The binder covered a patch made mostly of loops on its target, an EVE domain-containing protein. The patch was rich in prolines and acidic side chains, with a few aromatic rings among them, a short helical turn in the middle and parts of two strands along one edge.

The target sequence: MNYWLMKSEPDEFGIEDLKQRPDQIEPWDGVRNYQARNMMRDQMKVGDLAFFYHSNTKPPGIVGIVEIVREGYPDPTQFDPDDKHYDPKSDPEKPRWYLVDVKFKAILPRKVTLHELKRQPQLEGMKLLARGNRLSVMPVEPDHWAHIIALAEQDPAG

The starting design, a 66-residue minibinder: MDEEVEELLEKIKGYDPEIAKKLERIYRAIYEQKAKQGKTFTLEEFKEFIRKNFSHPWLLEFLKRQ

Predicted structure:
């Protein structure tokens, strides 16, 4: 089992929106970064867990957990001319963009904010915290996963 | 548009009109792309495209009956 972190803007699609979906499952569509696409296409497996991270909000942070329930497959938004993620150069026989399906697993007892995460020496080396990291999908080390779960069960330090 | 594809899309529209509209846009875009290459885009190829690119359980189950 591998652990991941996946970013979404809550004004577009947040953890509560996922909780309310039919069967609580949603395709993680619209990703157009090749590194993130490769993780979803090649590395994520059914049963993997991911933190649901709320980006571009105040405060940004980890709010929930999702499970990968369908391994990488072509993202249909690349073929829809009305979608903002449309890619007219993508070939249906050799699609450029891939995604996974995620299922709602949990809302954390509280948001673990980016500010709090940055103060954790136990999270040294976490990709989310790396200067200049712009990935919206990234791996999380098991030690970092466990530490963040434990943080979510504690009151924040002020 | 091929009569068989129109019939398929009309049936899908009965379940979810928004998905039917999306699929029609996609079908037309792919059809034009293939036509520029001198290729066709058959009903069976369109069904297979849907199976590969969509995850909705009702849609996949519906396609099994078609």
């Amino acid at each position: 089992m591998n652990y991941w972190l996946m970013k979404s803007e809550p004004d577009e699609f947040g953890i509560e929106d996922l909780k309310q979906r039919p069967d609580q499952i949603e395709p993680w569509d619209g990703v157009r970064n090749y590194q993130a696409r490769n993780m979803m296409r090649d590395q994520m497996k059914v049963g993997d867990l991911a933190f649901f991270y709320h980006s571009n909000t105040k405060p940004p942070g980890i709010v929930g957990i999702v499970e990968i329930v369908r391994e990488g497959y072509p993202d249909p938004t690349q073929f829809d001319p009305d979608d903002k993620h449309y890619d007219p150069k993508s070939d249906p026989e050799k699609p450029r963009w891939y995604l996974v399906d995620v299922k709602f697993k949990a809302i954390l007892p509280r948001k673990v904010t980016l500010h709090e995460l940055k103060r954790q020496p136990q999270l040294e080396g976490m990709k989310l915290l790396a200067r200049g990291n712009r990935l919206s999908v990234m791996p999380v080390e098991p030690d970092h996963w466990a530490h963040i779960i434990a943080l979510a069960e504690q009151d924040p330090a002020g | 548009m091929d009569e068989e594809v129109e019939e398929l899309l009309e049936k899908i529209k009965g379940y979810d009109p928004e998905i039917a509209k999306k699929l029609e846009r996609i079908y037309r875009a792919i059809y034009e792309q293939k036509a520029k290459q001198g290729k066709t885009f058959t009903l069976e190829e369109f069904k297979e495209f849907i199976r590969k690119n969509f995850s909705h359980p009702w849609l996949l189950e519906f396609l099994k009956r078609q």

The binder met this surface with its second and third helices and the loop that followed them. Each trial made one or more swaps in the parent sequence, meaning the best design up to that point. All structures were computed, as was every judgment of whether binding rose or fell, and nothing was measured.

## Trial 1: position 26

The first swap was I to K at position 26, in the binder's second helix, where the isoleucine rested against the target's F79 and D80. Introduced into this binder, the lysine was a large setback for predicted binding.

The variant could not be placed on the target with confidence. Lysine might have seemed a natural partner for D80, but it probably made a poor substitute for a branched, nonpolar side chain beside the F79 ring.

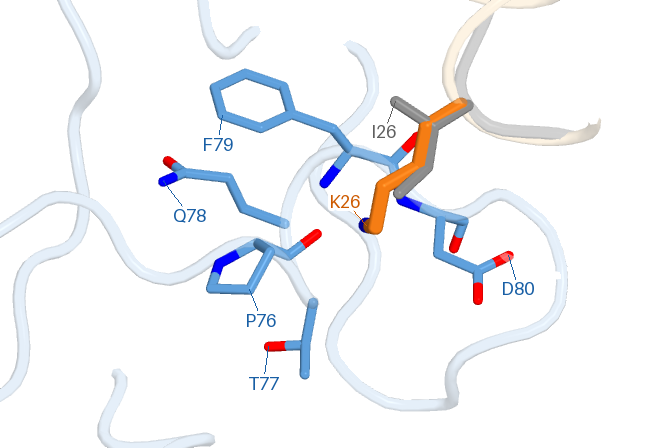
I to K at position 26, overlaid on the parent's pose near F79 and D80, with the old side chain gray, the new one orange and target residues blue. Here and below, any dashes link polar atoms that lie close in one sampled model; a bond that most other predictions lack is treated as absent in the text.

## Trial 2: positions 22, 49 and 54

Three swaps came together: K to R at position 22, F to N at position 49 and F to Y at position 54. The binder's K22 only grazed the target's D80. F49, in the third helix, lay against the target's F79 and P92, while F54, in the following loop, leaned on P76 and made a backbone hydrogen bond to R70. The computed verdict on the trio was greatly reduced binding.

No reliable bound structure emerged. Making both phenylalanines more polar may have spoiled their nonpolar contacts, although no single swap could be blamed.

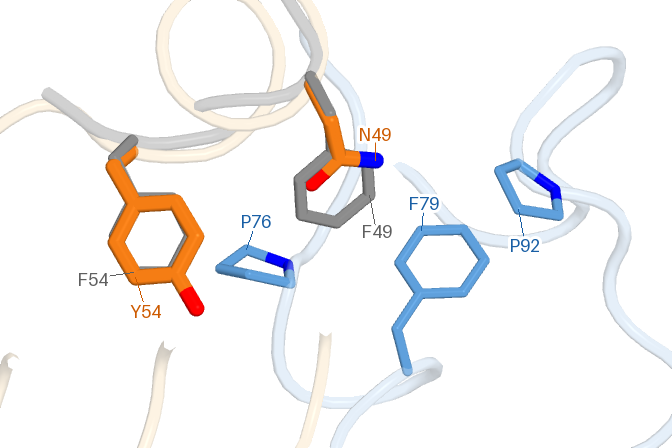
F to Y at position 54 and F to N at position 49, overlaid on the parent's pose with the target's P76, F79 and P92.

## Trial 3: position 49

Next came F to Y at position 49 alone, adding a hydroxyl to the ring that touched the target's F79 and P92. For this binder, the swap was predicted to hinder binding severely.

The variant's position on the target was again uncertain. A hydroxyl needs both room and a hydrogen-bonding partner, and this nonpolar spot may have offered neither.

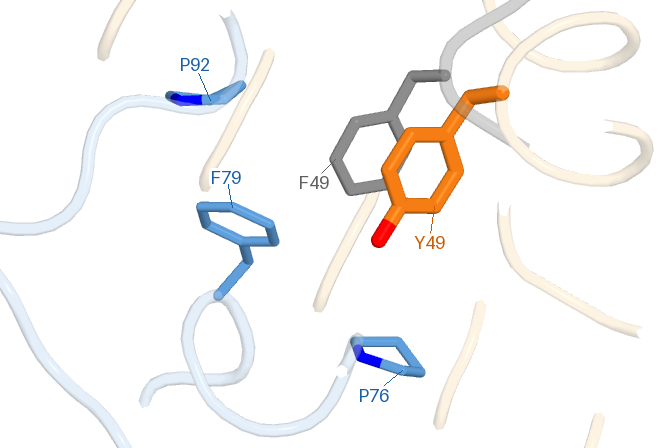
F to Y at position 49, with the target's P76, F79 and P92.

## Trial 4: position 52

The swap K to V at position 52 replaced a third-helix lysine that only brushed the target's R70, Y73 and P74. The modelled interface afterward was plausibly less stable, and the parent sequence stayed.

The valine packed against P74, and its backbone hydrogen-bonded to R70, so the contacts did not explain the decline. One possibility was that valine, which branches close to the backbone, suited the helix poorly.

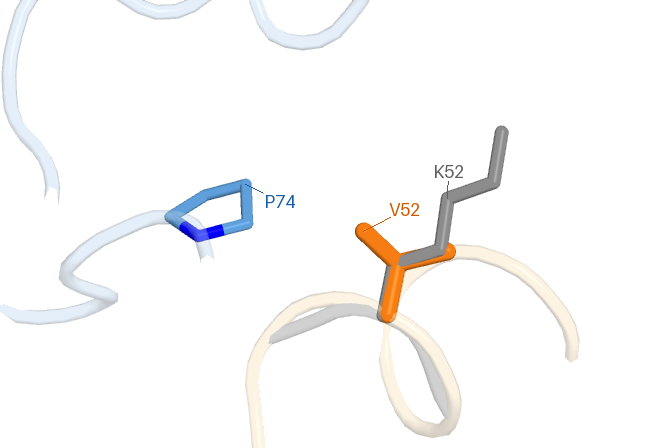
K to V at position 52, beside the target's P74.

## Trial 5: positions 4, 29 and 52

This trial combined E to K at position 4, A to N at position 29 and K to E at position 52. The binder's E4, in the first helix, had no lasting contact with the target. A29, in the second helix, touched the target's P81, and K52 skimmed R70, Y73 and P74. Introducing the three was predicted to raise binding, and all were carried forward.

N29 kept the contact with P81 and added hydrogen bonds to the target's Y86 and the backbone of F79. K4 made no stable contact, and E52 touched as lightly as the lysine had. The asparagine offered the most visible explanation, though a negative charge near R70 might also have helped, and the trial could not separate them.

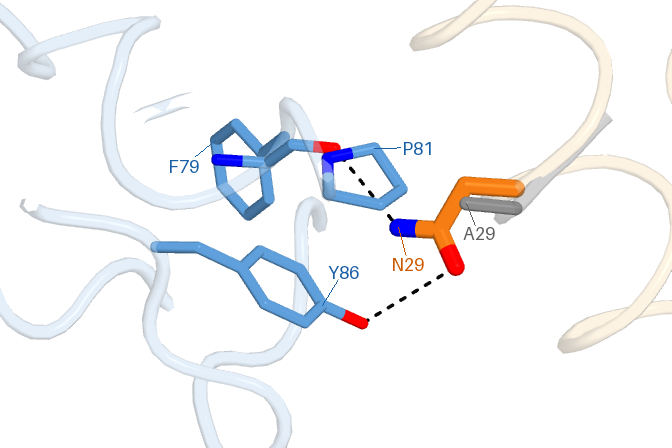
A to N at position 29, with the target's F79, P81 and Y86.

## Trial 6: position 55

The swap S to M at position 55 altered the loop after the binder's third helix. The serine sat against the target's R70 and hydrogen-bonded to Y73 and D101. In this binder, methionine was a major setback for computed binding.

It lay against the target's I25, P27 and D101, and the hydrogen bonds were gone. The extra nonpolar contact apparently could not replace a small hydroxyl fitted among polar partners.

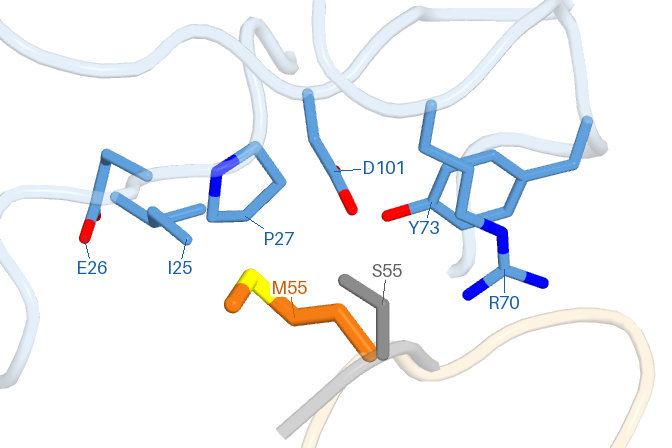
S to M at position 55, among the target's I25, P27, R70, Y73 and D101.

## Trial 7: position 33

In the second helix, Q to I at position 33 replaced a glutamine that made only glancing contact with the target's P88, S90 and P92. The predicted verdict was improved binding, and the variant became the parent sequence.

The isoleucine settled against P92. Elsewhere, the binder's Q37 gained a hydrogen bond to the target's D91, and S55 gained one to R70. A proline ring offers a small nonpolar face, and covering it probably helped seat the helix.

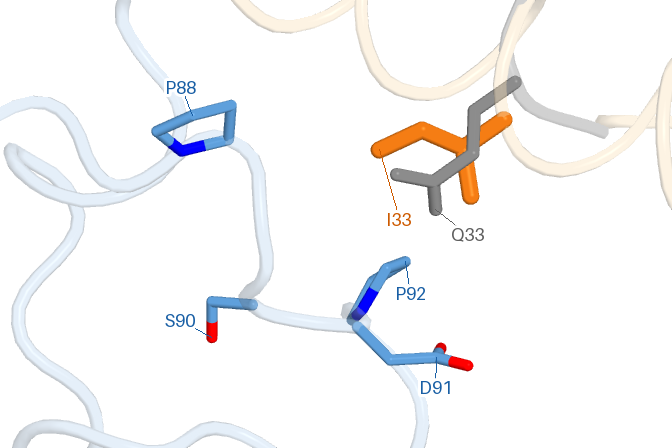
Q to I at position 33, near the target's P88, S90, D91 and P92.

## Trial 8: position 54

The swap F to H at position 54 changed the loop residue that packed against the target's P76 and bonded to R70 through its backbone. For this binder, histidine was expected to hinder binding greatly.

The backbone bond survived, but the packing against P76 disappeared, and neighboring S55 lost its hydrogen bonds to the target's R70 and Y73. The phenyl ring seemed to have been bracing the loop in a way the smaller, more polar ring could not.

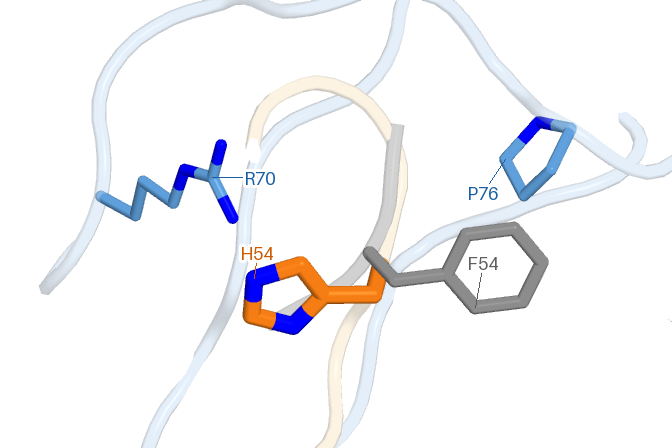
F to H at position 54, with the target's R70 and P76.

## Trial 9: positions 25, 29 and 34

Three swaps fell along the second helix: R to W at position 25, N to V at position 29 and K to Y at position 34. The binder's R25 formed salt bridges with the target's D80 and D82, and K34 formed one with E93. N29 touched P81 and hydrogen-bonded to Y86 and the F79 backbone. The interface after these swaps was plausibly far less stable, according to the prediction.

No dependable binding arrangement was found. Stripping charged and amide groups from a helix facing an acidic surface was a likely cause, though each swap's share remained unknown.

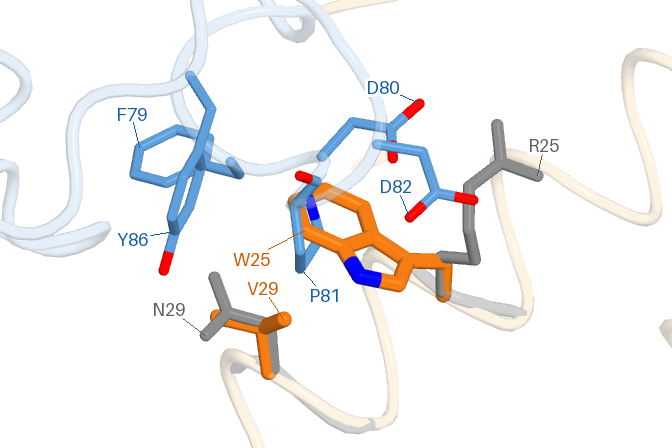
R to W at position 25 and N to V at position 29, overlaid on the parent's pose along the target's F79, D80, P81, D82 and Y86.

## Trial 10: position 34

The swap K to D at position 34 reversed the charge of the residue paired with the target's E93. Introducing it was predicted to lower binding sharply.

The variant had no convincing placement on the target. An attraction had presumably become a repulsion, with the binder now presenting one carboxylate to another.

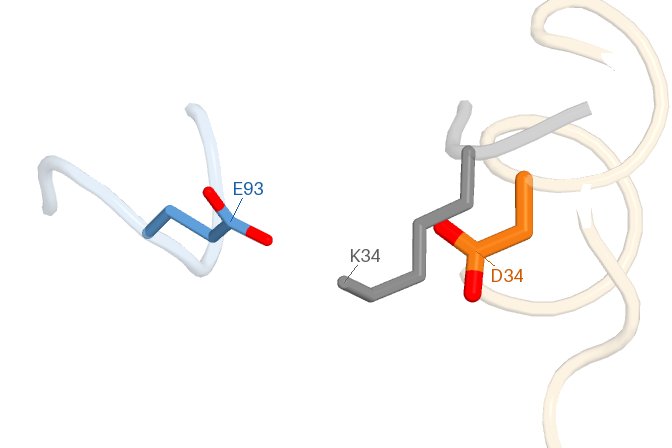
K to D at position 34, opposite the target's E93.

## Trial 11: positions 26, 52 and 54

This trial joined I to F at position 26, E to Y at position 52 and F to M at position 54. The binder's I26 lay on the target's F79 and D80, and F54 on P76. By this stage the backbones of both E52 and F54 hydrogen-bonded to R70. Introduced together, the swaps were a large setback for modelled binding.

The complex could not be modelled with confidence. Positions 26 and 54 both stayed hydrophobic, which hinted that shape mattered too, but the tyrosine could also have been responsible.

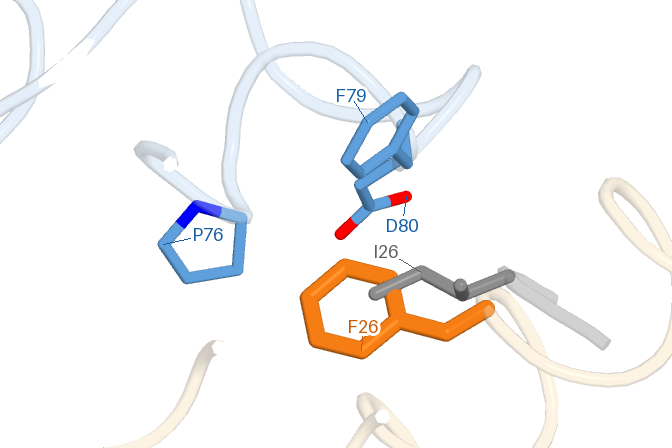
I to F at position 26, with the target's P76, F79 and D80.

## Trial 12: position 30

The swap I to S at position 30 shortened a second-helix side chain that rested on the target's P92. The computed verdict was much reduced binding.

The serine still touched P92, while the binder's R25 gained packing against D80 and I26 against P76. These contacts did not account for the drop. A small polar side chain may simply have buried less of the proline, or supported the binder's own fold less well.

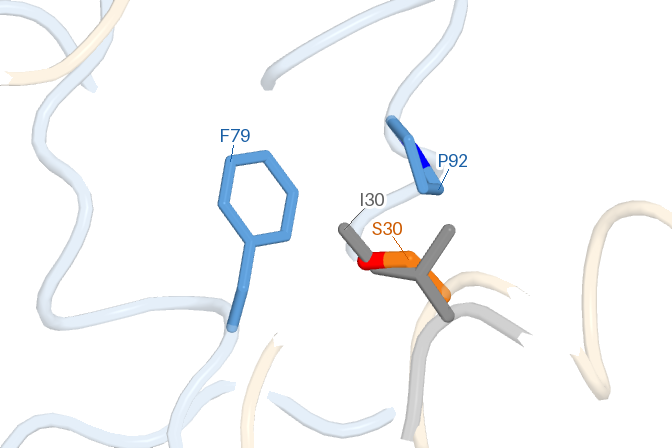
I to S at position 30, near the target's F79 and P92.

## Trial 13: positions 29, 33 and 52

Here N to A at position 29 and E to K at position 52 restored two starting residues, alongside I to K at position 33. The binder's N29 touched the target's P81 and bonded to Y86 and the F79 backbone, I33 covered P92, and E52 made a backbone bond to R70. For this binder, the combination hindered predicted binding.

A29 kept only the P81 contact, and K52 made just fleeting ones. K33 left P92 and hydrogen-bonded to the backbone of the target's S90. The binder's F49 picked up contact with P92, but Q37 lost its bond to D91. The losses apparently outweighed the gains, without singling out any one swap.

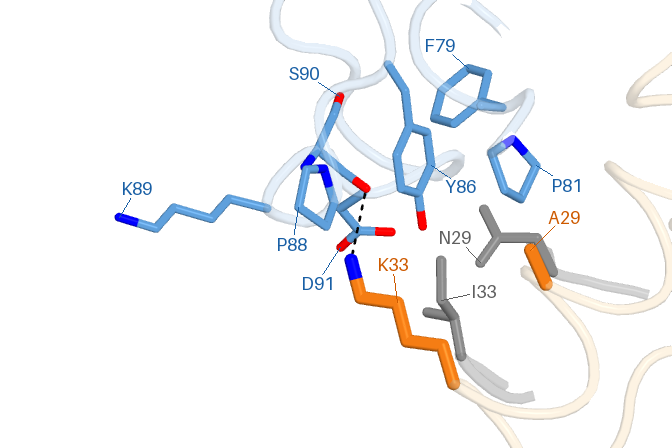
N to A at position 29 and I to K at position 33, with target residues including F79, P81, Y86 and S90.

## Trial 14: position 33

The swap I to T at position 33 put a shorter, more polar branched residue in place of the isoleucine on the target's P92. The modelled interface was plausibly less stable as a result.

The threonine made no persistent contact, and the binder's Q37 again lost its bond to D91. Like glutamine and lysine, threonine did not settle on the proline, suggesting that this position needed both reach and a nonpolar tip.

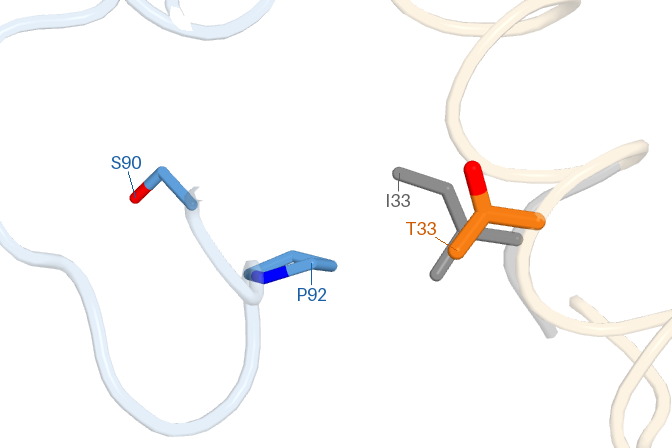
I to T at position 33, near the target's S90 and P92.

## Trial 15: position 53

The swap N to Y at position 53 enlarged a third-helix residue that touched the target's P74 and P76. Introducing tyrosine was predicted to raise binding, and it was kept in the parent sequence.

The ring retained those contacts and extended to D75, F79 and P95. The binder's I26 gained contact with P76 and E52 with P74, while N29 lost its bond to Y86. Aromatic rings stack well against prolines, and this one likely filled space the asparagine had left open.

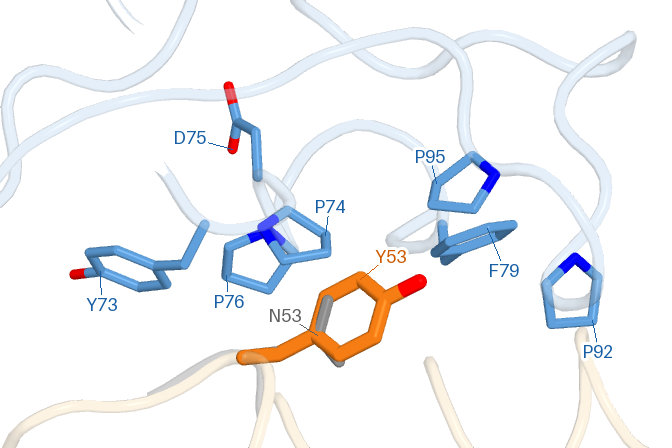
N to Y at position 53, among target residues including P74, D75, P76, F79 and P95.

## Trial 16: position 26

The swap I to A at position 26 trimmed a side chain that now touched the target's P76, F79 and D80. In this binder, alanine was a severe setback for predicted binding.

It reached only F79. The binder's N29 regained its bond to Y86 but lost the one to the F79 backbone, and F49 lost contact with F79. Together with the lysine and phenylalanine variants, this suggested that isoleucine's size and shape helped organize the packing around that ring.

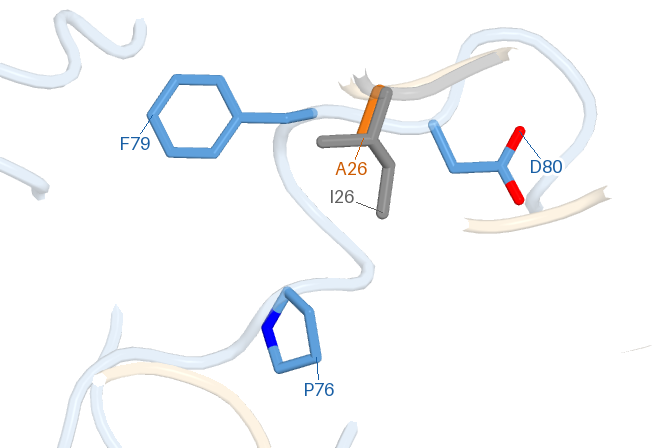
I to A at position 26, with the target's P76, F79 and D80.

## The best design and what the target favored

The best design came from trial 15: MDEKVEELLEKIKGYDPEIAKKLERIYRNIYEIKAKQGKTFTLEEFKEFIREYFSHPWLLEFLKRQ

It carried E to K at position 4, A to N at position 29, Q to I at position 33, K to E at position 52 and N to Y at position 53. Its interface was modelled with confidence, and its predicted binding was far better than that of the starting design.

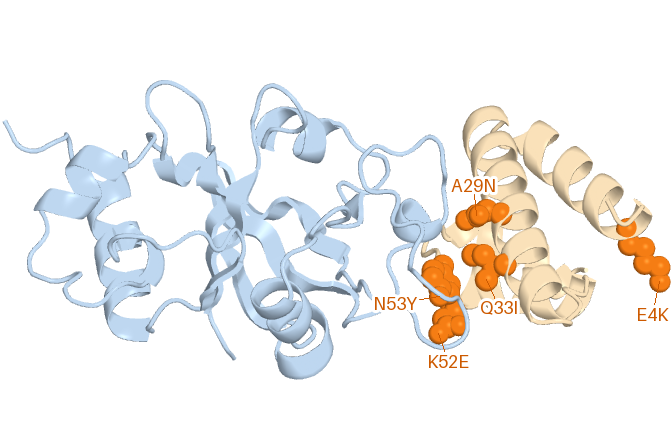
The whole final complex, with the target pale blue, the binder pale orange and the side chains that differ from the start as orange spheres.

The predictions favored a closely fitted nonpolar center over the target's F79 and nearby prolines. On the binder, that meant isoleucines at positions 26, 30 and 33, phenylalanines at 49 and 54, and a tyrosine at 53 reaching from P74 to P95.

Around that center, they favored matched polar groups. The binder's R25 faced the target's D80 and D82, K34 faced E93, and Q37 bonded to D91. N29 bonded to the F79 backbone and E52 sat near R70, though neither was tested alone. The small hydroxyl of S55 fitted among R70, Y73 and D101.

The changes to avoid, by these predictions, were shrinking the central side chains or making them more polar, even by a hydroxyl at position 49. An acid opposite the target's E93, valine at position 52 and methionine in place of the hydrogen-bonding serine at position 55 were also disfavored.